Substitutions in a minibinder against a bacterial RidA family protein

The target was a bacterial protein of the RidA family. The site was a mostly helical surface where the target's hydrophobic V70, I77, I109 and F113 lay among polar and charged residues such as Q74, K78, E81 and K108, with R14 contributed by a loop.

Target sequence: MKEENKTSSEENKRYSQLSNTIHDIGISVKVGSYSDGIEVSPNARWLYLSGMLGMTTNGEIPENITQQSVLAWQNIIKLLESAKMDIRNIVKITQYITIPENIPAYSKIRSGFLGDLKPASTLLLTPQLALAEMLVEVEIIAASLAG

Starting binder, 90 residues: QGVRDMSSREKYEAMLAAAEEFDEGTDNPDDKIIVNSIIGIIRAFADDDDEDVLDVNLEILKDFVRENKEKPGNSPELDRLLSRMLGILD

Predicted complex (target, then binder):
Amino acid sequence: MKEENKTSSEENKRYSQLSNTIHDIGISVKVGSYSDGIEVSPNARWLYLSGMLGMTTNGEIPENITQQSVLAWQNIIKLLESAKMDIRNIVKITQYITIPENIPAYSKIRSGFLGDLKPASTLLLTPQLALAEMLVEVEIIAASLAG
Amino acid sequence: QGVRDMSSREKYEAMLAAAEEFDEGTDNPDDKIIVNSIIGIIRAFADDDDEDVLDVNLEILKDFVRENKEKPGNSPELDRLLSRMLGILD
């Protein structure tokens, strides 16, 4: 009855992991580091993040896209941690950029934070965000095993 | 003697190794936020073929590390990591 070996291998994981199904129709592989679709298991615990801004908790917005992108992703990590989740729990990313020339710099920061992870992803250009200084906003949907 | 100055790539590699080791060894959520941010930045900044870009990015990373070290309330473990990173960067 006792299966000691199985439980010890799972003790190294910090937060609950879902075994999601990736659906691939061949489009994302031609464009970038994302998945065509992600199907989440039934009974998942869901977290919907508001759009994360490149803003400090004091309300400061740096001038350049690199600093704003780092702050946005740091704020994402912070919110995920508050829900006992991490970047492996991200299912979908929606990204709003105001200047097309900023896309490569933003994407480089995103890739650094995500590593090999390939969530579902949408990136759009928009004329302006809620404040004129905002160059990027990132909306995340995350999921974990139900508690 | 065999000692040479570390290249920017060698600095990124040393800092990433230290950060990943720290990340595996801590359960402190505030430390996790900071160290995972540093890991993300290192991965982004080291991924470039232009040596001048690598050098400029390293200075930006140095500023980020210094700013976090100067924050009040860092754990002693995080403070030691950030000091180690500044030593690598200098």

Everything said here about structures and binding comes from computational prediction, with nothing measured. The binder faced the site mainly with its second helix, helped by the following loop and by F64 on its third helix. Each mutant was made from the best design up to that point, the working design, and compared with it.

What I33H with F64L did to predicted binding was weaken it severely. Binder I33 had rested against target I77, K78 and E81, and F64 against target Q74. The mutant could not be placed reliably on the target. Histidine is more polar than isoleucine and leucine is smaller than phenylalanine, so either substitution could have spoiled the fit.

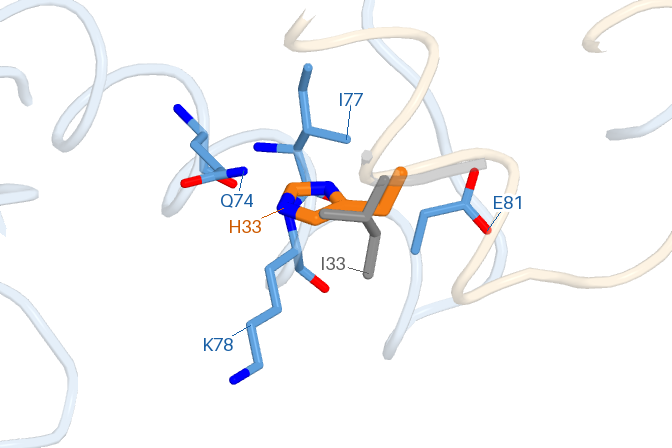
I33H overlaid on the earlier pose near target I77, K78 and E81, with the old side chain gray, the new one orange and target residues blue. Throughout, dashed lines are the polar contacts of just the one model drawn; a bond that most other predictions lack is treated as absent in the text.

Adding S37T, in the second helix, was expected to make binding weaker. The serine had hydrogen-bonded to target Q74, whereas the threonine leaned on target F113 in a different binding pose. Threonine keeps the hydroxyl but adds a methyl group, which may have been hard to accommodate in this version of the interface.

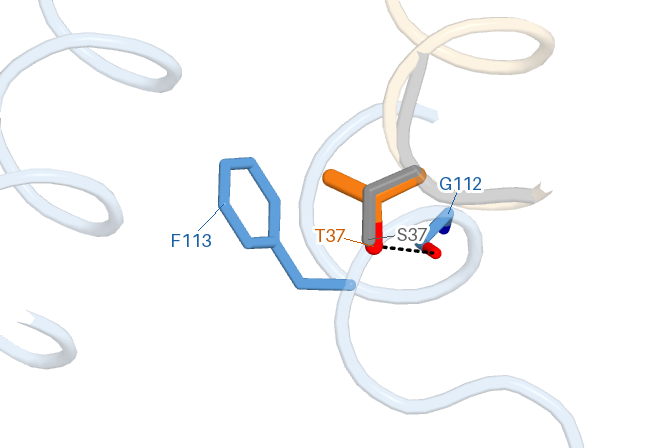
S37T near target G112 and F113, with the old binder overlaid on the new pose.

The G40A mutant was modelled as a compromised binder. This second-helix glycine had only grazed target G112 and F113. Alanine made proper contact with F113, but binder S37 lost its hydrogen bond to target Q74 and K32 left target R14, while binder K71 came near the similarly charged target K78. Even a methyl group seemed enough to disturb the fit.

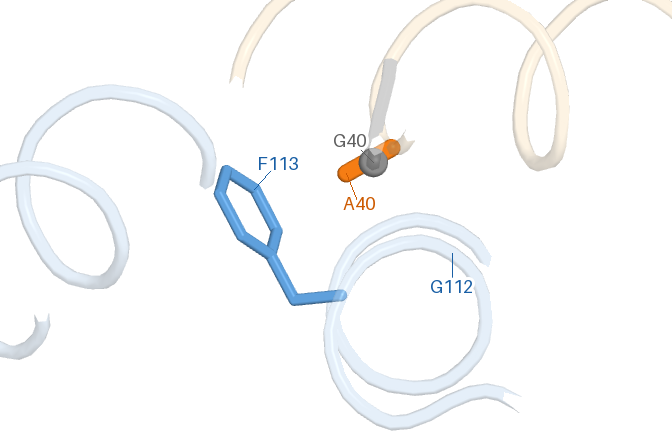
G40A beside target G112 and F113.

With I41V and A44K in place, the binder was predicted to fall far short of the working design. In the second helix, I41 had covered target V70 and F113, and A44 had sat against target K108 and I109. No dependable binding mode emerged. Valine removes hydrophobic surface, and lysine would bring bulk and positive charge next to K108, so both were plausible culprits.

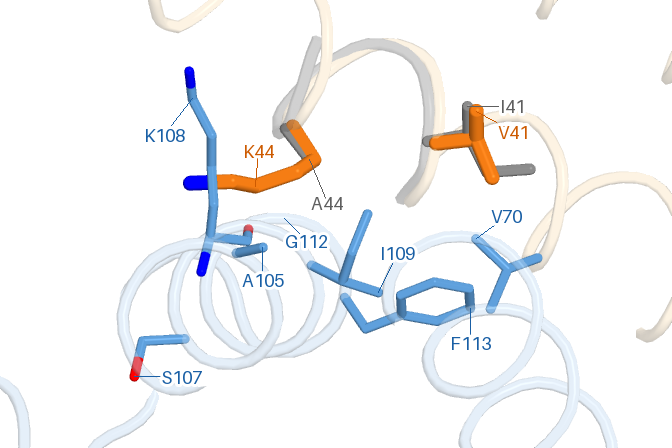
I41V and A44K overlaid on the earlier pose near target V70, K108, I109 and F113.

What I33Q with N36Y did in the prediction was weaken binding greatly. Glutamine kept only target I77 among the isoleucine's partners. Binder N36, a turn along the helix, had brushed target I77 and F113; tyrosine reached target I87 and hydrogen-bonded to the F113 backbone. The pose shifted, bringing binder I60 onto target Q67 but costing K32 its contact with target R14 and S37 its bond to target Q74.

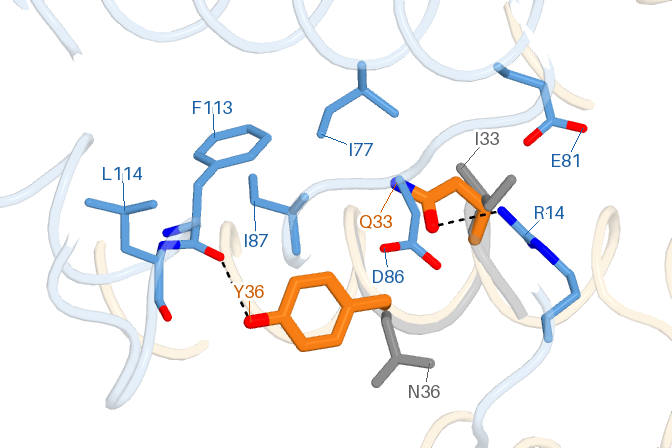
I33Q and N36Y near target I77, E81, I87 and F113, with the old binder overlaid on the new pose.

Adding I33R and I39F made the computed binding far weaker, and left the binder without a trustworthy placement. Arginine put a long, charged chain where isoleucine had met target I77 and K78, and phenylalanine enlarged a second-helix residue that had only skimmed target G112. Every mutant that replaced I33 had now fared badly, which suggested a need for a hydrophobic side chain, though each carried another substitution too.

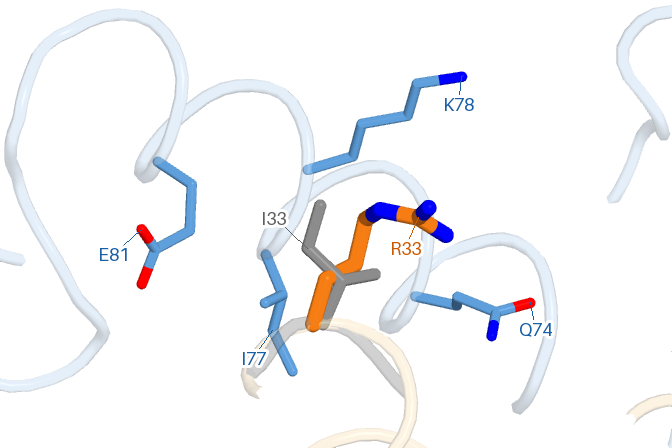
I33R overlaid on the earlier pose near target I77, K78 and E81.

The F64Y mutant behaved in the model as roughly equivalent to the working design. The added hydroxyl turned a packing contact with target Q74 into a hydrogen bond, while binder F45 lost touch with target I109. The gain and loss may have cancelled, and the phenylalanine stayed.

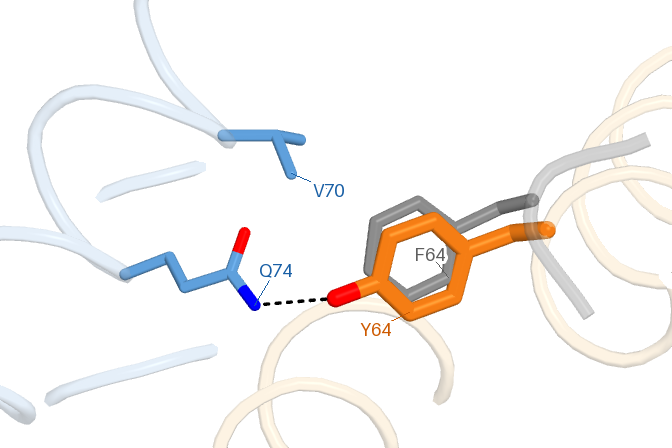
F64Y beside target V70 and Q74.

With I41M in place, the binder was predicted to underperform the working design by a wide margin. Methionine met the same target residues as isoleucine, V70 and F113, but the binder took a different pose. Hydrophobicity alone apparently was not enough, and the compact, branched shape of isoleucine may have mattered.

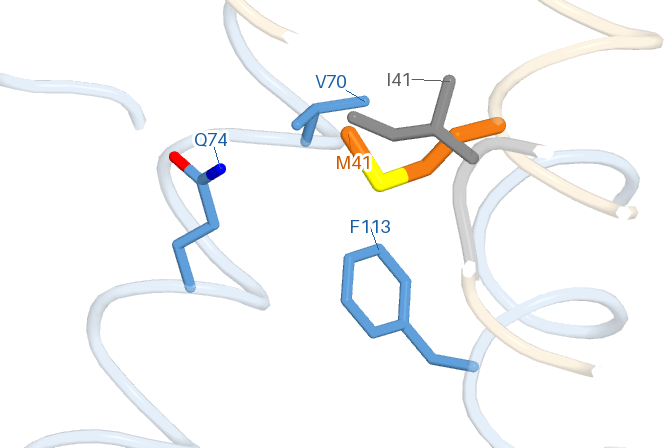
I41M among target V70, Q74 and F113.

What K32R did to predicted binding was strengthen it. The lysine, early in the second helix, had lain against target R14 despite their like charges. Arginine stayed there and added a salt bridge to target E81 and a hydrogen bond to target Y15, probably because its broad guanidinium group can serve several partners. Binder D23 also gained a backbone hydrogen bond with target R14, and R43 bonded to the target G112 backbone. This mutant became the working design.

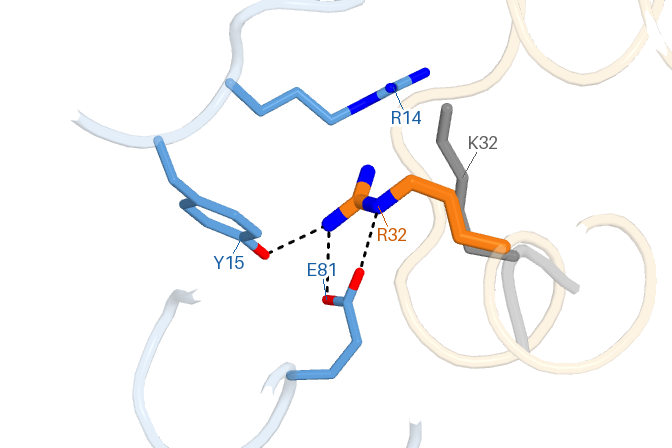
K32R among target R14, Y15 and E81.

Adding S37T and K69I was expected to make binding tighter. Threonine kept the packing against target Q74 and F113 that serine now had, but dropped the hydrogen bond to Q74. Binder position 69, in a loop, had no consistent target contact as either residue. Binder I41 lost target F113, and R43 lost its bond to target G112. These contacts did not explain the gain. Since S37T alone had hurt earlier, the R32 background or K69I may have made the difference. Both substitutions were carried forward.

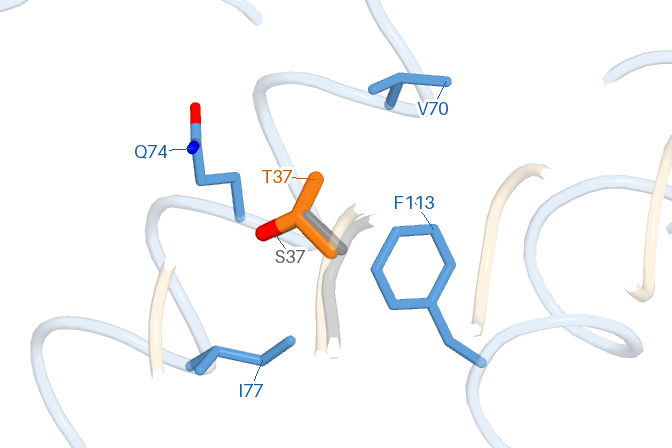
S37T among target V70, Q74, I77 and F113.

The A44K and D48L mutant was modelled as a badly compromised binder, with no convincing position on the target. Binder D48, in the loop after the second helix, had formed a salt bridge with target K108. Leucine removed that negative charge, while lysine replaced the small alanine beside K108 and I109. Together they probably turned local attraction into repulsion.

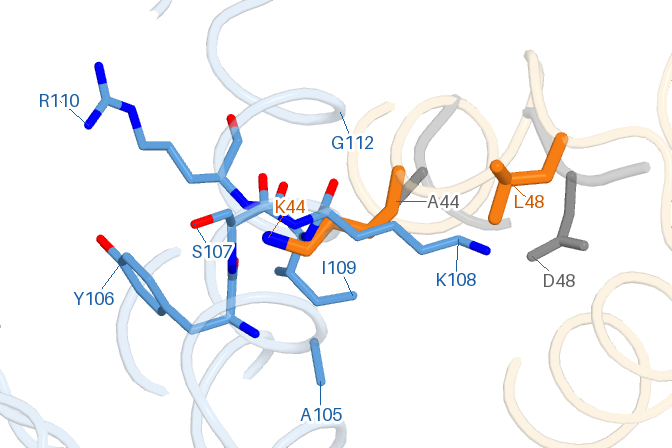
A44K and D48L overlaid on the earlier pose near target K108 and I109.

With A17D and D47M in place, the binder appeared in the prediction to match the working design. Position 17, in its first helix, made no lasting target contact before or after. The loop residue D47 had been only marginally near target K108, and methionine settled against target S111. This aspartate seemed dispensable, but neither substitution was kept.

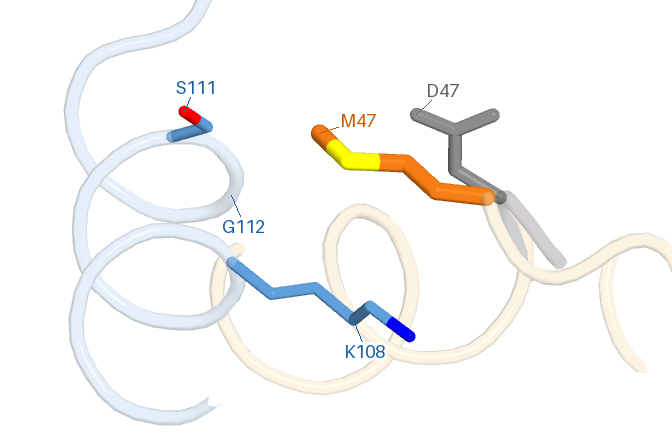
D47M near target K108, S111 and G112.

What G25A with N36Y did to computed binding was leave it about as it was. Binder position 25, in the first helix, stayed out of steady contact. Tyrosine went well beyond the asparagine's light touch, lying against target I77, I87 and F113 and hydrogen-bonding to the F113 backbone. Binder R43 regained its bond to target G112, but I33 lost target I77. The working design was unchanged.

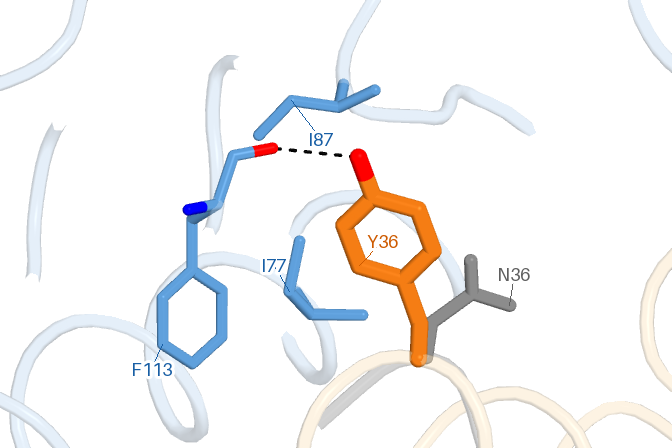
N36Y among target I77, I87 and F113.

Adding E24D and D27E was expected to make binding little different. Both substitutions preserved a negative charge, in the binder's first helix and the loop after it, and neither position engaged the target consistently before or after. Neither was adopted.

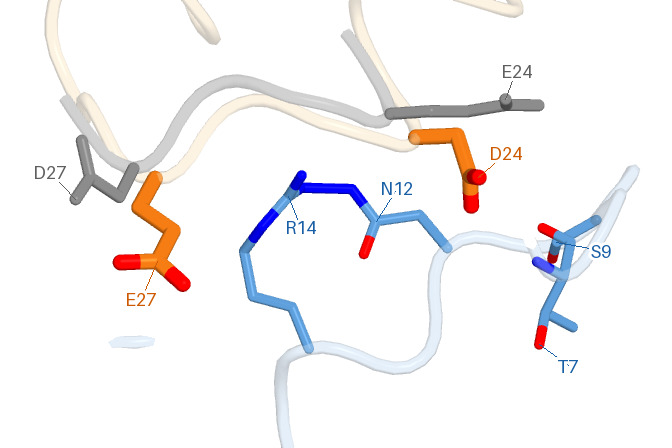
E24D and D27E shown with target T7, S9, N12 and R14.

The N36Y mutant, with no other substitution, was modelled as about equivalent to the working design and was not kept. Tyrosine again reached target I77, I87 and F113, with the same gain for binder R43 and loss for I33. The ring may have partly taken over I33's place on target I77, offsetting its own contribution. Its tolerance here also pointed toward I33Q in the earlier pairing, although the background differed.

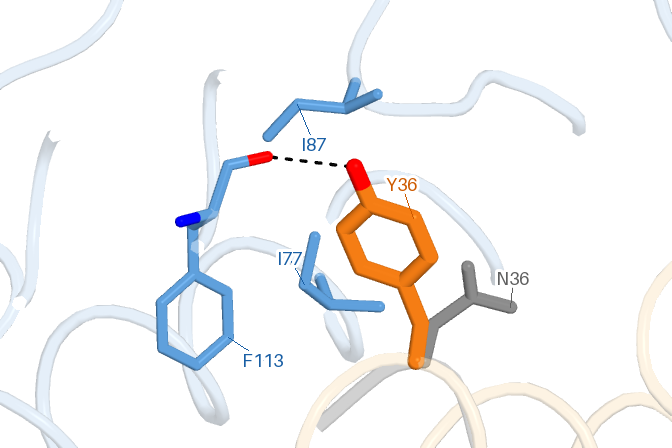
N36Y beside target I77, I87 and F113.

With D48Q in place, the binder was predicted to do far worse than the working design, and no reliable complex was found. Glutamine is polar but neutral, so it could not reproduce the aspartate's salt bridge to target K108. As a lone substitution, it gave the clearest evidence that this charge pair helped anchor the binder.

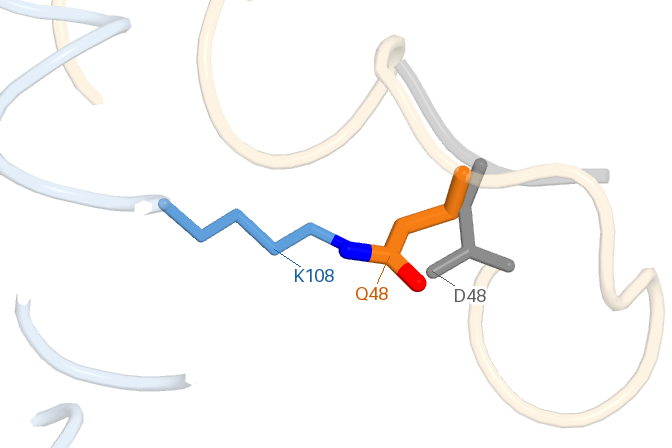
D48Q overlaid on the earlier pose near target K108.

What E24F with G40A did to predicted binding was weaken it. Binder position 24 still had no stable target contact. Alanine pressed on target G112, which the glycine had merely grazed along with F113, and the binder adopted another pose. Given the earlier result for G40A alone, crowding at position 40 was the likelier cause.

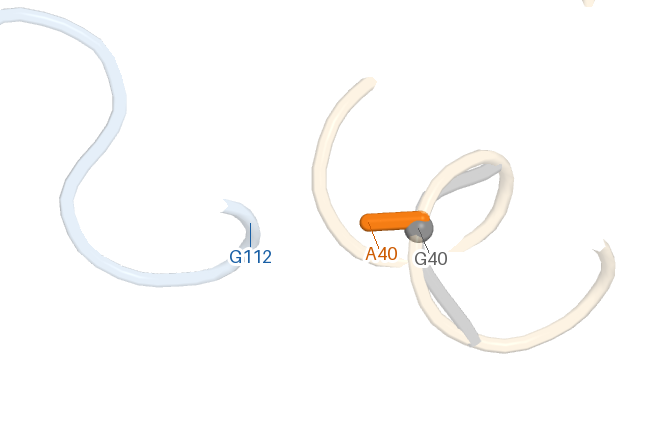
G40A near target G112, with the old binder overlaid on the new pose.

Adding R43H made the modelled binding much weaker. The arginine, late in the second helix, had lain across target G112. Histidine made only glancing contact with target K108, in a different pose. A glycine leaves the target's backbone exposed, and the long, flexible arginine probably covered it in a way that a short ring could not.

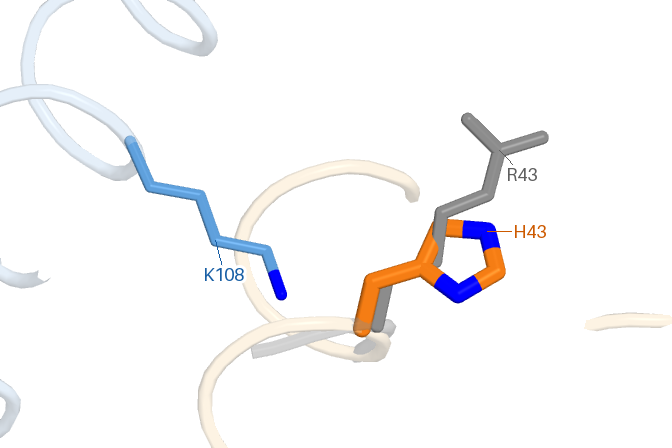
R43H near target K108, with the old binder overlaid on the new pose.

The best design overall carried K32R, S37T and K69I. It was predicted to bind far better than the starting design, with a confidently modelled interface that also included a backbone hydrogen bond between binder T26 and target R14.

Final binder: QGVRDMSSREKYEAMLAAAEEFDEGTDNPDDRIIVNTIIGIIRAFADDDDEDVLDVNLEILKDFVRENIEKPGNSPELDRLLSRMLGILD

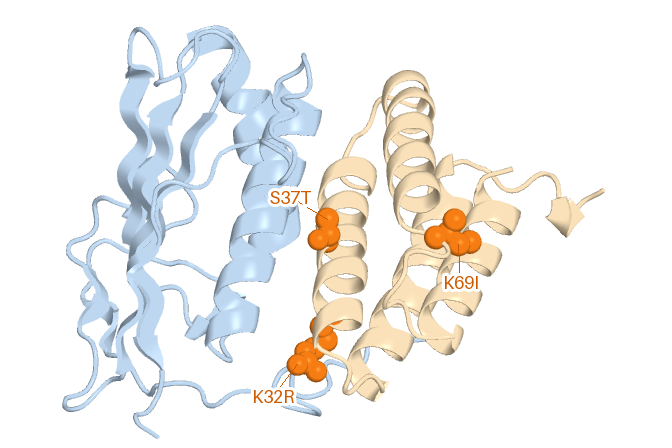
The final complex, with the target pale blue, the binder pale orange and side chains that differ from the start as orange spheres.

For this target, the predictions favored a helix with a closely fitted hydrophobic face and a salt bridge near each end. On the binder, that meant arginine at 32 for target E81 and Y15, and aspartate at 48 for target K108. Between them, they favored isoleucine at 41 against target V70, glycine at 40, and the long arginine at 43 over target G112. Isoleucine at 33 against target I77 and a small alanine at 44 also looked worth keeping, though they were changed only in pairs. Binder F45 covered target T66 and I109 but was never varied, and threonine at 37 was favored only alongside R32 and I69.

The predictions argued against neutralizing 48, enlarging 40, or putting methionine at 41 or histidine at 43, and more tentatively against polar residues at 33 and lysine at 44. Extra contacts from tyrosine at 36 or 64, or methionine at 47, were tolerated but brought no clear predicted gain.